Engineer: This site mixes exposed strands, greasy side chains and a cluster of charges, so a binder has to cover hydrophobic surface while giving polar groups something to replace the water they lose. The target is a putative restriction endonuclease domain-containing protein from Ktedonobacter sp., and the binder is a 66-residue minibinder.

Target sequence: MTLPDHSIIGNNIGRILGNLLQGRRCIVYNSDLYVELSDNYRVCPDATVSCDPRDRRSQDAIRYPCLVVEVLSPTTEARDRGKKSLHYRSCPTIQEYLLINADSPIIEVFRREKKGFWALYTLGRDDIIELPNLEIHFPVAEVYQNTSFEDE

Starting binder: MKKRYRISENATVVRLSDDLAAVYLDGRRFLFDIGSGIIAYIEPVSKETLEEAIEALEKFLEELER

A model of the two together, with the target as the first chain:
């Protein structure tokens, strides 16, 4: 809904992932760094995880992300969601991506499966996000901590 | 054209539209958007059950190529 909620959610997810991945070879990046999903297509997701050492030495973009997180805004949600989602699914290293709604406590988890399929899990406030590729999990409610949704 | 295809004793695929198919497996329903490759889940299932549902859809799609 609001710009403050969008910023709070982005900070929450970065903190949650950073804490859960502490001591591993994986780095969590914020929206200040490009992720190159295919030739000539770059995005700045709200959070990106890469466990590939080649990305630690990159000077311009992350190229081997395993997890991408987007916090959706109401004004571009539908169009950006479709276009970006197609590119995320085309990137061979991404195993999961998250679409976090900023207007309600709803998170969509897309997980790569066999035969080119992707499983979609739509999670609400009381659900647990599971990211088996990274072997982590965390509550949806933690992502929305300190937002306007806590009062509802 | 066949809209319902029984894959095995416990698995059936139903074509809902040009882009949508349902897989019924052991009393669970999986909804596939064939064009995008997205699977929507009604309930949590094991990885093995999900993979079985994917294989059922793949068999259905192979039958359509005949």
């Amino acid at each position: 809904m609001t710009l403050p909620d969008h910023s709070i959610i982005g900070n929450n997810i970065g903190r949650i992932l950073g804490n859960l991945l502490q001591g591993r070879r994986c780095i969590v990046y914020n929206s200040d760094l490009y992720v190159e999903l295919s030739d000539n297509y770059r995005v700045c997701p709200d959070a990106t995880v890469s466990c590939d050492p080649r990305d630690r030495r990159s000077q311009d973009a992350i190229r081997y992300p395993c997890l991408v997180v987007e916090v959706l805004s109401p004004t571009t949600e539908a169009r950006d969601r479709g276009k970006k989602s197609l590119h995320y699914r085309s990137c061979p290293t991404i195993q999961e991506y998250l679409l976090i709604n900023a207007d309600s406590p709803i998170i969509e988890v897309f997980r790569r499966e066999k035969k080119g399929f992707w499983a979609l899990y739509t999670l609400g406030r009381d659900d647990i996000i599971e990211l088996p590729n990274l072997e982590i999990h965390f509550p949806v409610a933690e992502v929305y901590q300190n937002t306007s949704f806590e009062d509802e | 054209m066949k809209k319902r295809y029984r894959i095995s004793e416990n698995a059936t695929v139903v074509r809902l539209s040009d882009d949508l198919a349902a897989v019924y497996l052991d009393g669970r329903r999986f909804l596939f958007d064939i064009g995008s490759g997205i699977i929507a889940y009604i309930e949590p299932v094991s990885k093995e059950t999900l993979e079985e549902a994917i294989e059922a859809l793949e068999k259905f799609l192979e039958e359509l190529e005949r």

How do the two meet?

Analyst: The structures and outcomes here all come from computer predictions of the interface, not from measurements. Binder residues G37 and I39 form backbone hydrogen bonds with target W118 and L120, pairing strand with strand. Binder F32, I39, I54 and L57 gather around target F117, while binder I38 lies against target R89, F110 and L120. The binder's helix runs past target E113, K114 and K115.

Engineer: With that as the baseline, what happens in a mutant carrying F32M, L50F and I54M?

Analyst: Predicted affinity is much lower. In the baseline, F32 touches target F117, L50 touches E113, and I54 spans E113, K115 and F117. The mutant cannot be placed reliably, so its contacts are unknown. All the new residues are hydrophobic, which suggests that shape matters too, but no single change can be blamed.

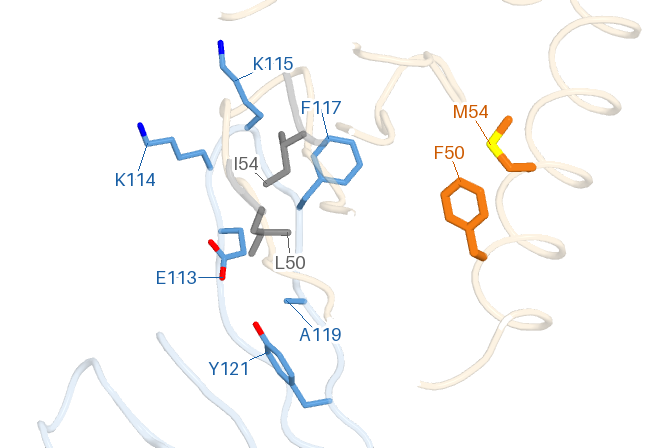
Binder I54M and L50F, laid onto the earlier design's pose near target E113, K115 and F117, with old side chains gray, new ones orange and target residues blue. Dashes in these pictures mark polar contacts in a single prediction; some don't hold up in repeat predictions, and the text doesn't count them.

Engineer: What about Y41W, in the loop after the pairing strand?

Analyst: It lowers predicted affinity. Y41 rests against target A119 and Y121, and with tryptophan there is no dependable pose. The larger ring may be hard to fit there, though that is only an inference.

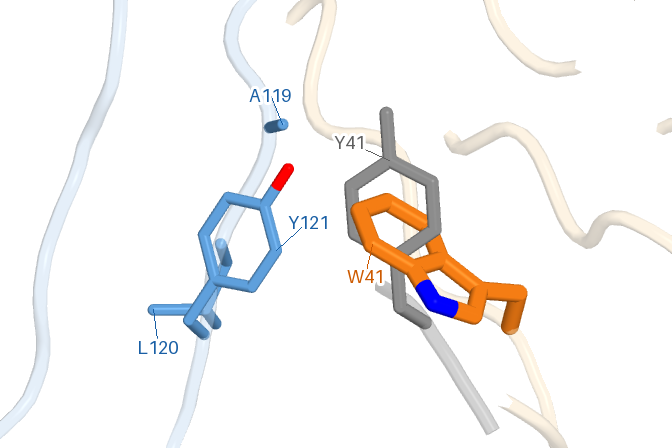
Binder Y41W beside target A119, L120 and Y121.

Engineer: And E51Q, on the helix?

Analyst: Predicted affinity is about the same, so the baseline stays. E51 has a salt bridge with target K114, whereas the neutral glutamine only grazes E113 and K114. Elsewhere, binder I54 loses touch with K115, but E58 gains a salt bridge to it and L61 reaches F117. These shifts may offset one another.

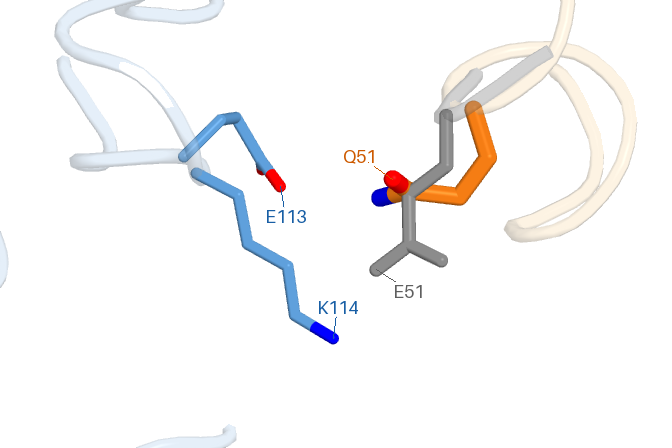
Binder E51Q near target E113 and K114.

Engineer: How does I39V with L57N fare?

Analyst: The pair gives much lower predicted affinity. Both original side chains touch target F117, and I39 also pairs with the backbone of W118 and L120. No trustworthy pose emerges for the mutant. Shortening one side chain and making the other polar plausibly weakens the hydrophobic cover over F117.

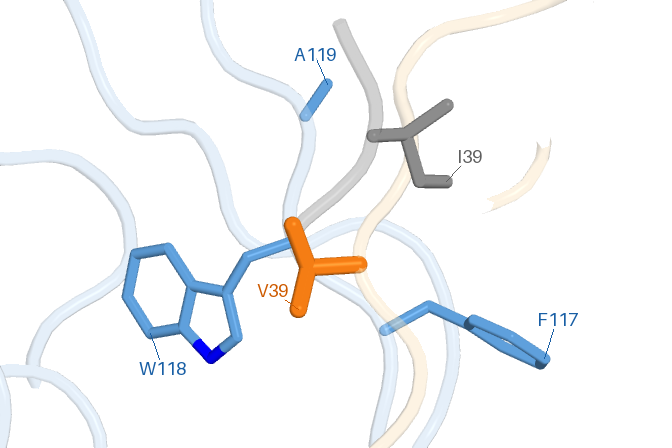
Binder I39V beside target F117, W118 and A119.

Engineer: What does L50Y do alone?

Analyst: Predicted affinity falls a long way. L50 sits against target E113, and the tyrosine mutant has no well-defined placement. The earlier mutant containing L50F behaved similarly, so an aromatic ring may not fit where this part of the helix meets the target.

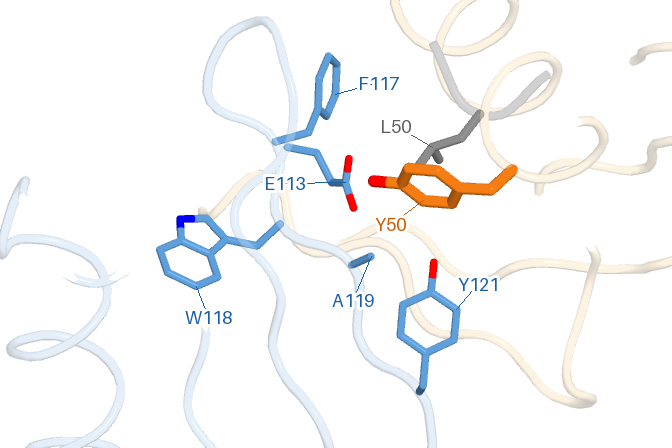
Binder L50Y near target E113, F117, A119 and Y121.

Engineer: Suppose we combine G37I and E55Y.

Analyst: Then predicted affinity is far lower. G37 makes a backbone hydrogen bond with target W118, while E55 has no lasting contact. The mutant's pose is too uncertain to read. Isoleucine branches right beside the backbone and might crowd the strand pairing, but the tyrosine could equally be responsible.

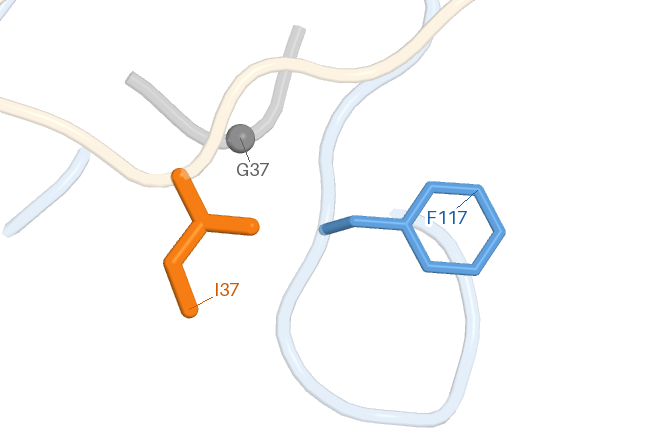
Binder G37I next to target F117.

Engineer: And G37K by itself?

Analyst: Predicted affinity is much higher, and this mutant becomes the baseline. K37 keeps the backbone bond to target W118, lies along G116 and F117, and adds a hydrogen bond to the backbone of K115. Lysine seems suited to this turn because its long hydrocarbon stem can cover surface while its amine reaches a backbone oxygen. The surroundings shift too: binder A40 meets L120, L61 meets F117, and E58 forms a salt bridge with K115, while E51 no longer rests on K114, nor I54 on K115.

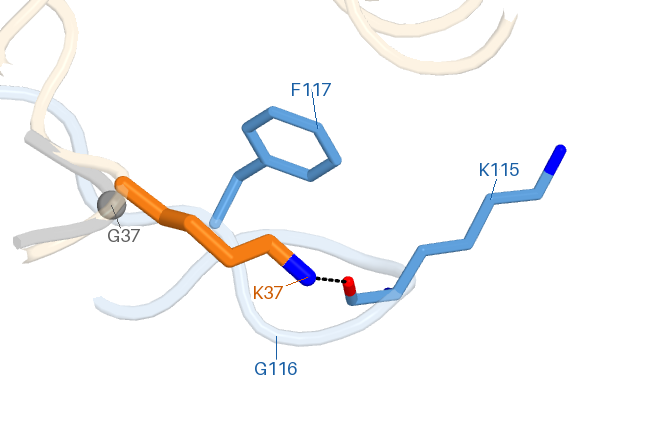
Binder G37K beside target K115, G116 and F117.

Engineer: What comes of adding S36N and E43N?

Analyst: Predicted affinity is higher, so both changes join the baseline. S36 only brushes target R89, but N36 lies against it and forms a hydrogen bond, as an amide oxygen readily can with arginine. Position 43 makes no consistent contact before or after. The R89 interaction is the visible explanation, though removing the charge at 43 could also contribute.

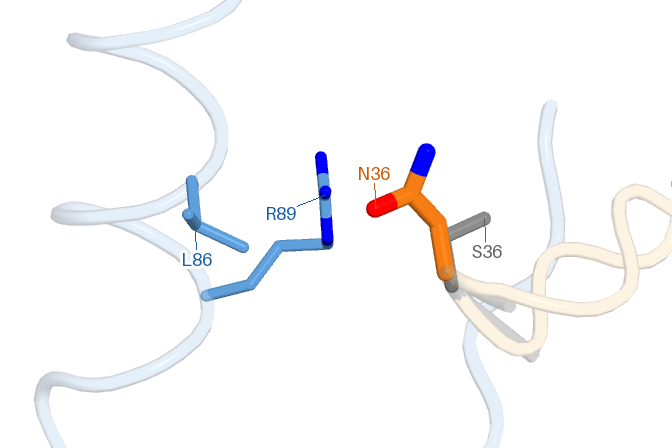
Binder S36N near target L86 and R89.

Engineer: How about K37N, L50N and E51Y together?

Analyst: That mutant has much lower predicted affinity. N37 still touches target G116 and F117 and pairs with W118, but the bond to the K115 backbone is gone. N50 stays against E113 and gains hydrogen bonds to it and to Y121. Y51 trades a salt bridge with K114 for simple contact. New hydrogen bonds evidently need not make up for what is lost, perhaps because these polar groups already have partners in water.

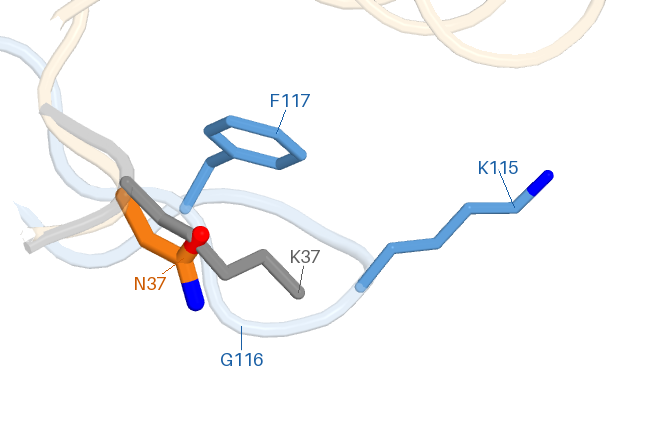
Binder K37N beside target K115, G116 and F117.

Engineer: What is the result of F32N, K37M and I42Y?

Analyst: Predicted affinity drops sharply. N32 gives up the contact with target F117. M37 follows G116 and F117 much as lysine does, but has no amine for the K115 backbone. Y42 skims T122, where I42 had no regular partner. Binder L50 also gains contact with A119, and N36 stops lying against R89. Losing the ring at 32 and the amine at 37 are both plausible causes.

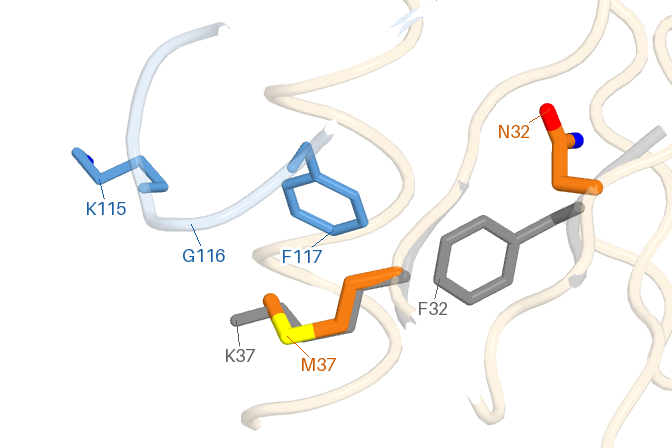
Binder K37M and F32N near target K115, G116 and F117.

Engineer: And reversing a charge with E58R?

Analyst: Predicted affinity is lower. E58 touches target K115 and F117 and forms a salt bridge with K115. Arginine instead puts a positive charge near that lysine. As this is the only change, it is fairly direct evidence that the position favors an acid over a base.

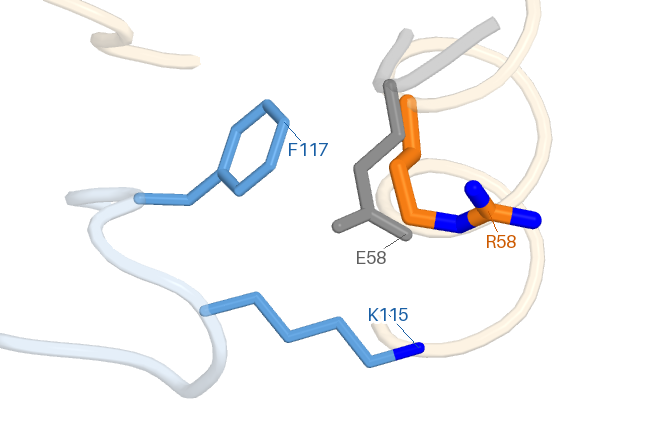
Binder E58R near target K115 and F117.

Engineer: Where does I39V with I54N come out?

Analyst: It comes out far lower in predicted affinity. V39 keeps the backbone bonds to target W118 and L120 but no longer reaches F117. N54 still touches F117, now presenting a polar amide to the ring, and binder L50 loses contact with E113. Strand pairing alone appears insufficient. Both mutants containing I39V fare poorly, although each also swaps a hydrophobic helix residue for asparagine.

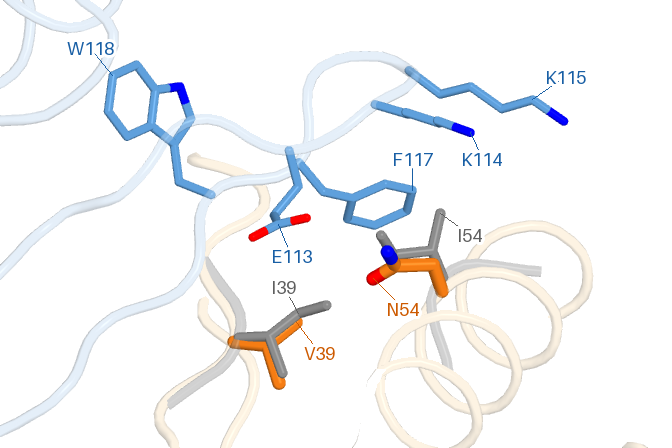
Binder I39V and I54N near target E113, K115, F117 and W118.

Engineer: What about R28Q and I42V?

Analyst: Predicted affinity is essentially unchanged, and neither change is kept. Neither position holds a contact with the target in the baseline or the mutant, which fits the lack of effect.

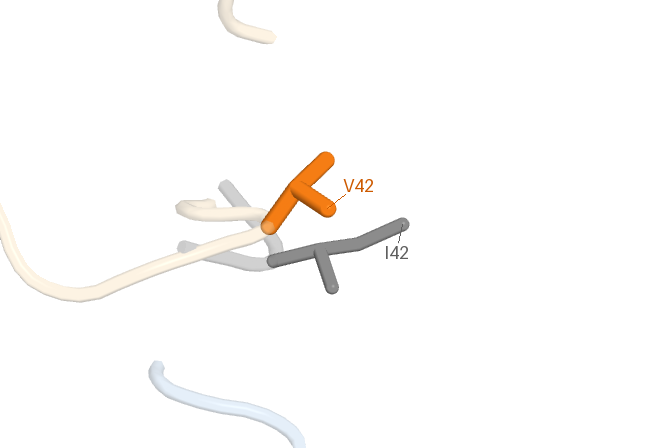
Binder I42V, with no target residue close enough to be drawn.

Engineer: How does the combination of N36K, K37Q and L61K do?

Analyst: Its predicted affinity is lower. K36 still lies against target R89, but replaces a hydrogen bond with two positive charges side by side. Q37 keeps the contacts with G116 and F117 and the pairing with W118, while its other hydrogen bond moves from the backbone of K115 to that of G116. K61 loses the leucine's contact with F117. Any of these could contribute.

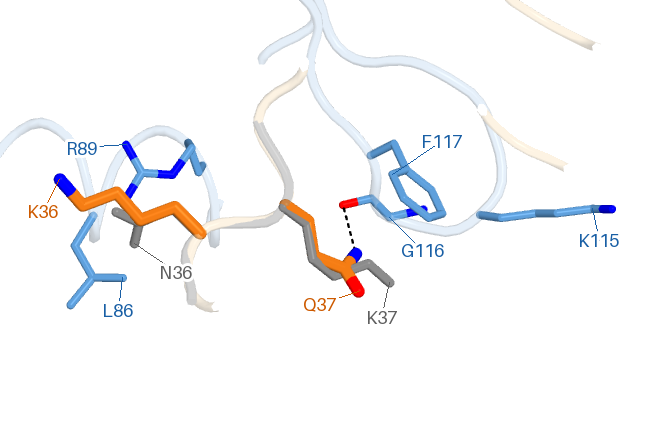
Binder K37Q and N36K near target R89, K115, G116 and F117.

Engineer: And Y41G, I42V and E55D?

Analyst: These raise predicted affinity, and all three go into the baseline. G41 only grazes target L120, where Y41 had a backbone hydrogen bond, but V42 now rests against Y121. D55 forms salt bridges with K114 and K115, whereas E55 had no persistent contact. I42V made no apparent difference alongside R28Q, so its new contact may depend on glycine letting the loop rearrange. The aspartate suits the neighboring lysines, but the credit cannot be divided.

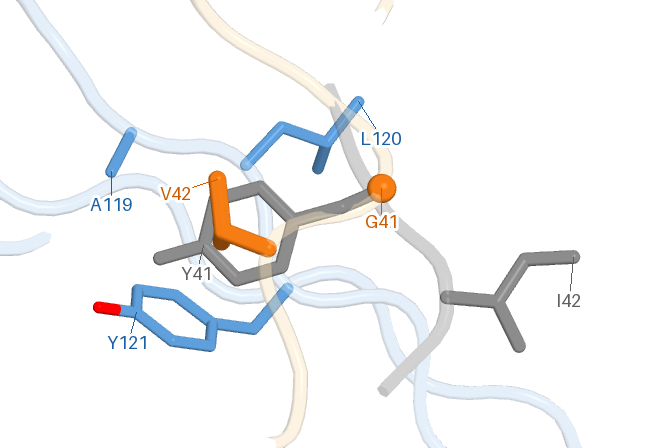
Binder I42V and Y41G near target A119, L120 and Y121, with the old binder laid onto the new pose.

Engineer: What follows from I38E with E58A?

Analyst: Predicted affinity is much lower. I38 lies against target R89 and F110. E38 makes a salt bridge with R89 and touches F110 and L120, but binder N36 loses its hold on R89. A58 keeps contact with F117 and gives up K115, salt bridge included. Putting a carboxylate against hydrophobic side chains probably carries a cost, on top of the charge pair lost at 58.

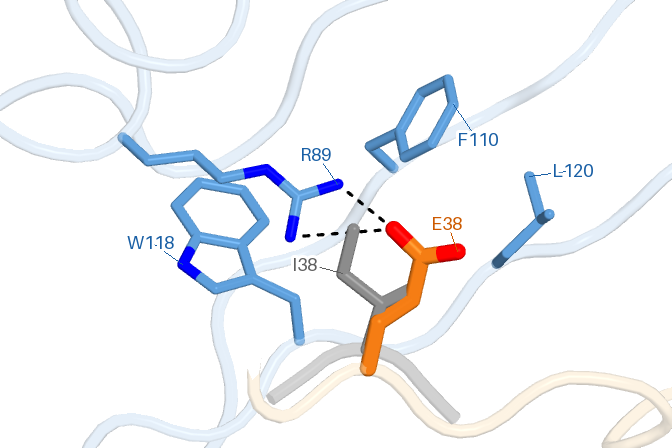
Binder I38E among target R89, F110, W118 and L120.

Engineer: What about I38S and A40I?

Analyst: There is a large fall in predicted affinity. S38 hydrogen-bonds to target R89 but leaves F110, and I40 touches L120 just as alanine does. Binder N36 swaps its side-chain contacts with R89 for a bond through the backbone, G41 gains a backbone bond with L120, and I39 loses F117. The added polar contacts do not seem to replace the lost hydrophobic ones.

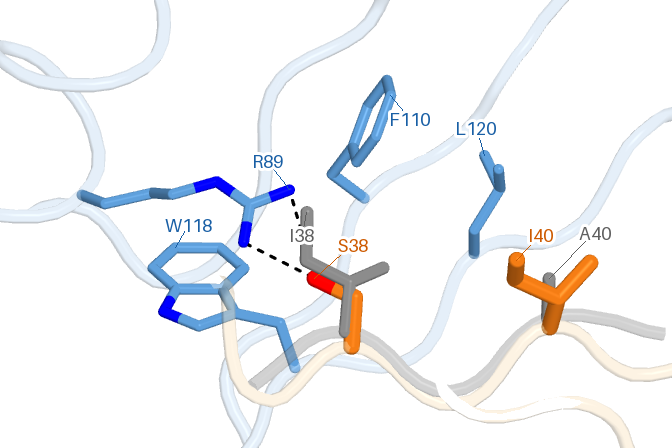
Binder I38S and A40I near target R89, F110, W118 and L120.

Engineer: And I38S with F32Y and N36Q?

Analyst: Here too, predicted affinity is far lower. S38 makes only glancing contact with target R89, F110 and W118. Q36 bonds to R89 through the backbone and no longer lies against it, while Y32 keeps the contact with F117. Every mutant with a polar residue at 38 falls steeply, which suggests a need for hydrophobic bulk there, though none tests it alone.

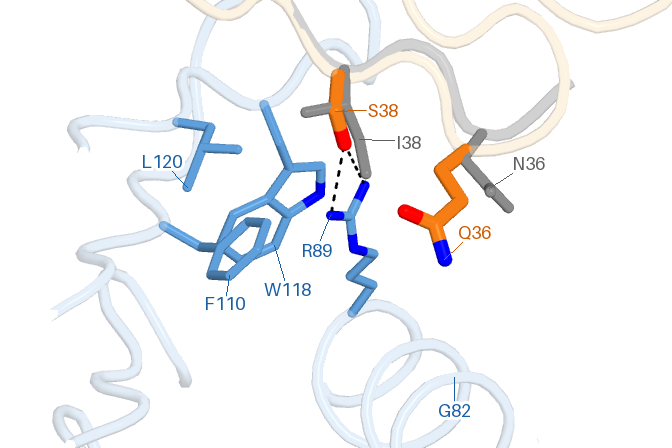
Binder I38S and N36Q near target R89, F110, W118 and L120.

Engineer: What do F32Y and L57I give?

Analyst: They give lower predicted affinity. Both positions touch target F117 before and after, but binder L61 loses its contact with that ring. The added hydroxyl or the altered branching may disturb the cluster, though the contacts do not say which.

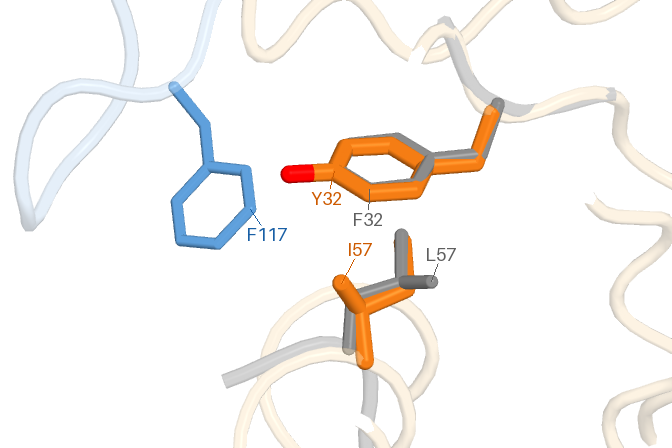
Binder F32Y and L57I around target F117.

Engineer: So which design is best overall?

Analyst: The one carrying S36N, G37K, Y41G, I42V, E43N and E55D. Its predicted affinity is much higher than the starting binder's, and its interface is modelled with confidence. In that model, binder N43 also touches target Y121 and hydrogen-bonds to the backbone of T122.

Final binder: MKKRYRISENATVVRLSDDLAAVYLDGRRFLFDIGNKIIAGVNPVSKETLEEAIDALEKFLEELER

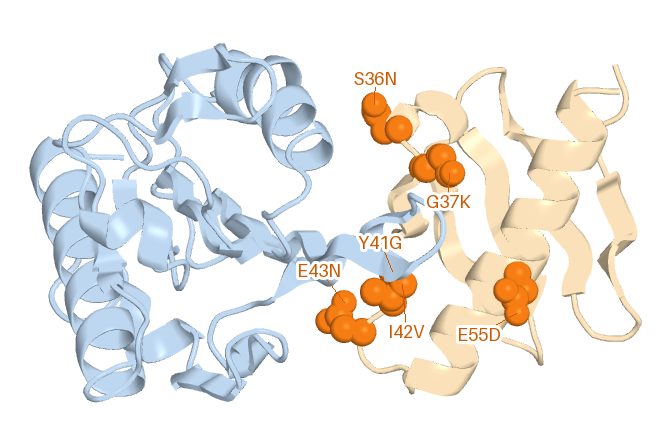
The whole final complex, with the target pale blue, the binder pale orange and side chains that differ from the start as orange spheres.

Engineer: What does this target want from a binder?

Analyst: The predictions favor a strand that pairs with target W118 and L120 through binder positions 37 and 39, supported by closely fitted hydrophobic side chains. Binder F32, I39, I54, L57 and L61 surround target F117, I38 covers F110 and R89, and L50 rests against E113 and A119. Lysine at 37 has the clearest support, reaching the backbone of target K115 while lying along the turn.

Around that core, they favor a neutral hydrogen-bond acceptor such as asparagine at 36 for target R89, and acids at 55 and 58 for K114 and K115. Glycine at 41 and valine at 42 belong to the preferred loop, though that evidence comes from combined changes. They disfavor aromatic rings at 50, tryptophan at 41, positive charge at 58 and probably at 36, and smaller or polar replacements in the hydrophobic core, even when these bring a new hydrogen bond or salt bridge.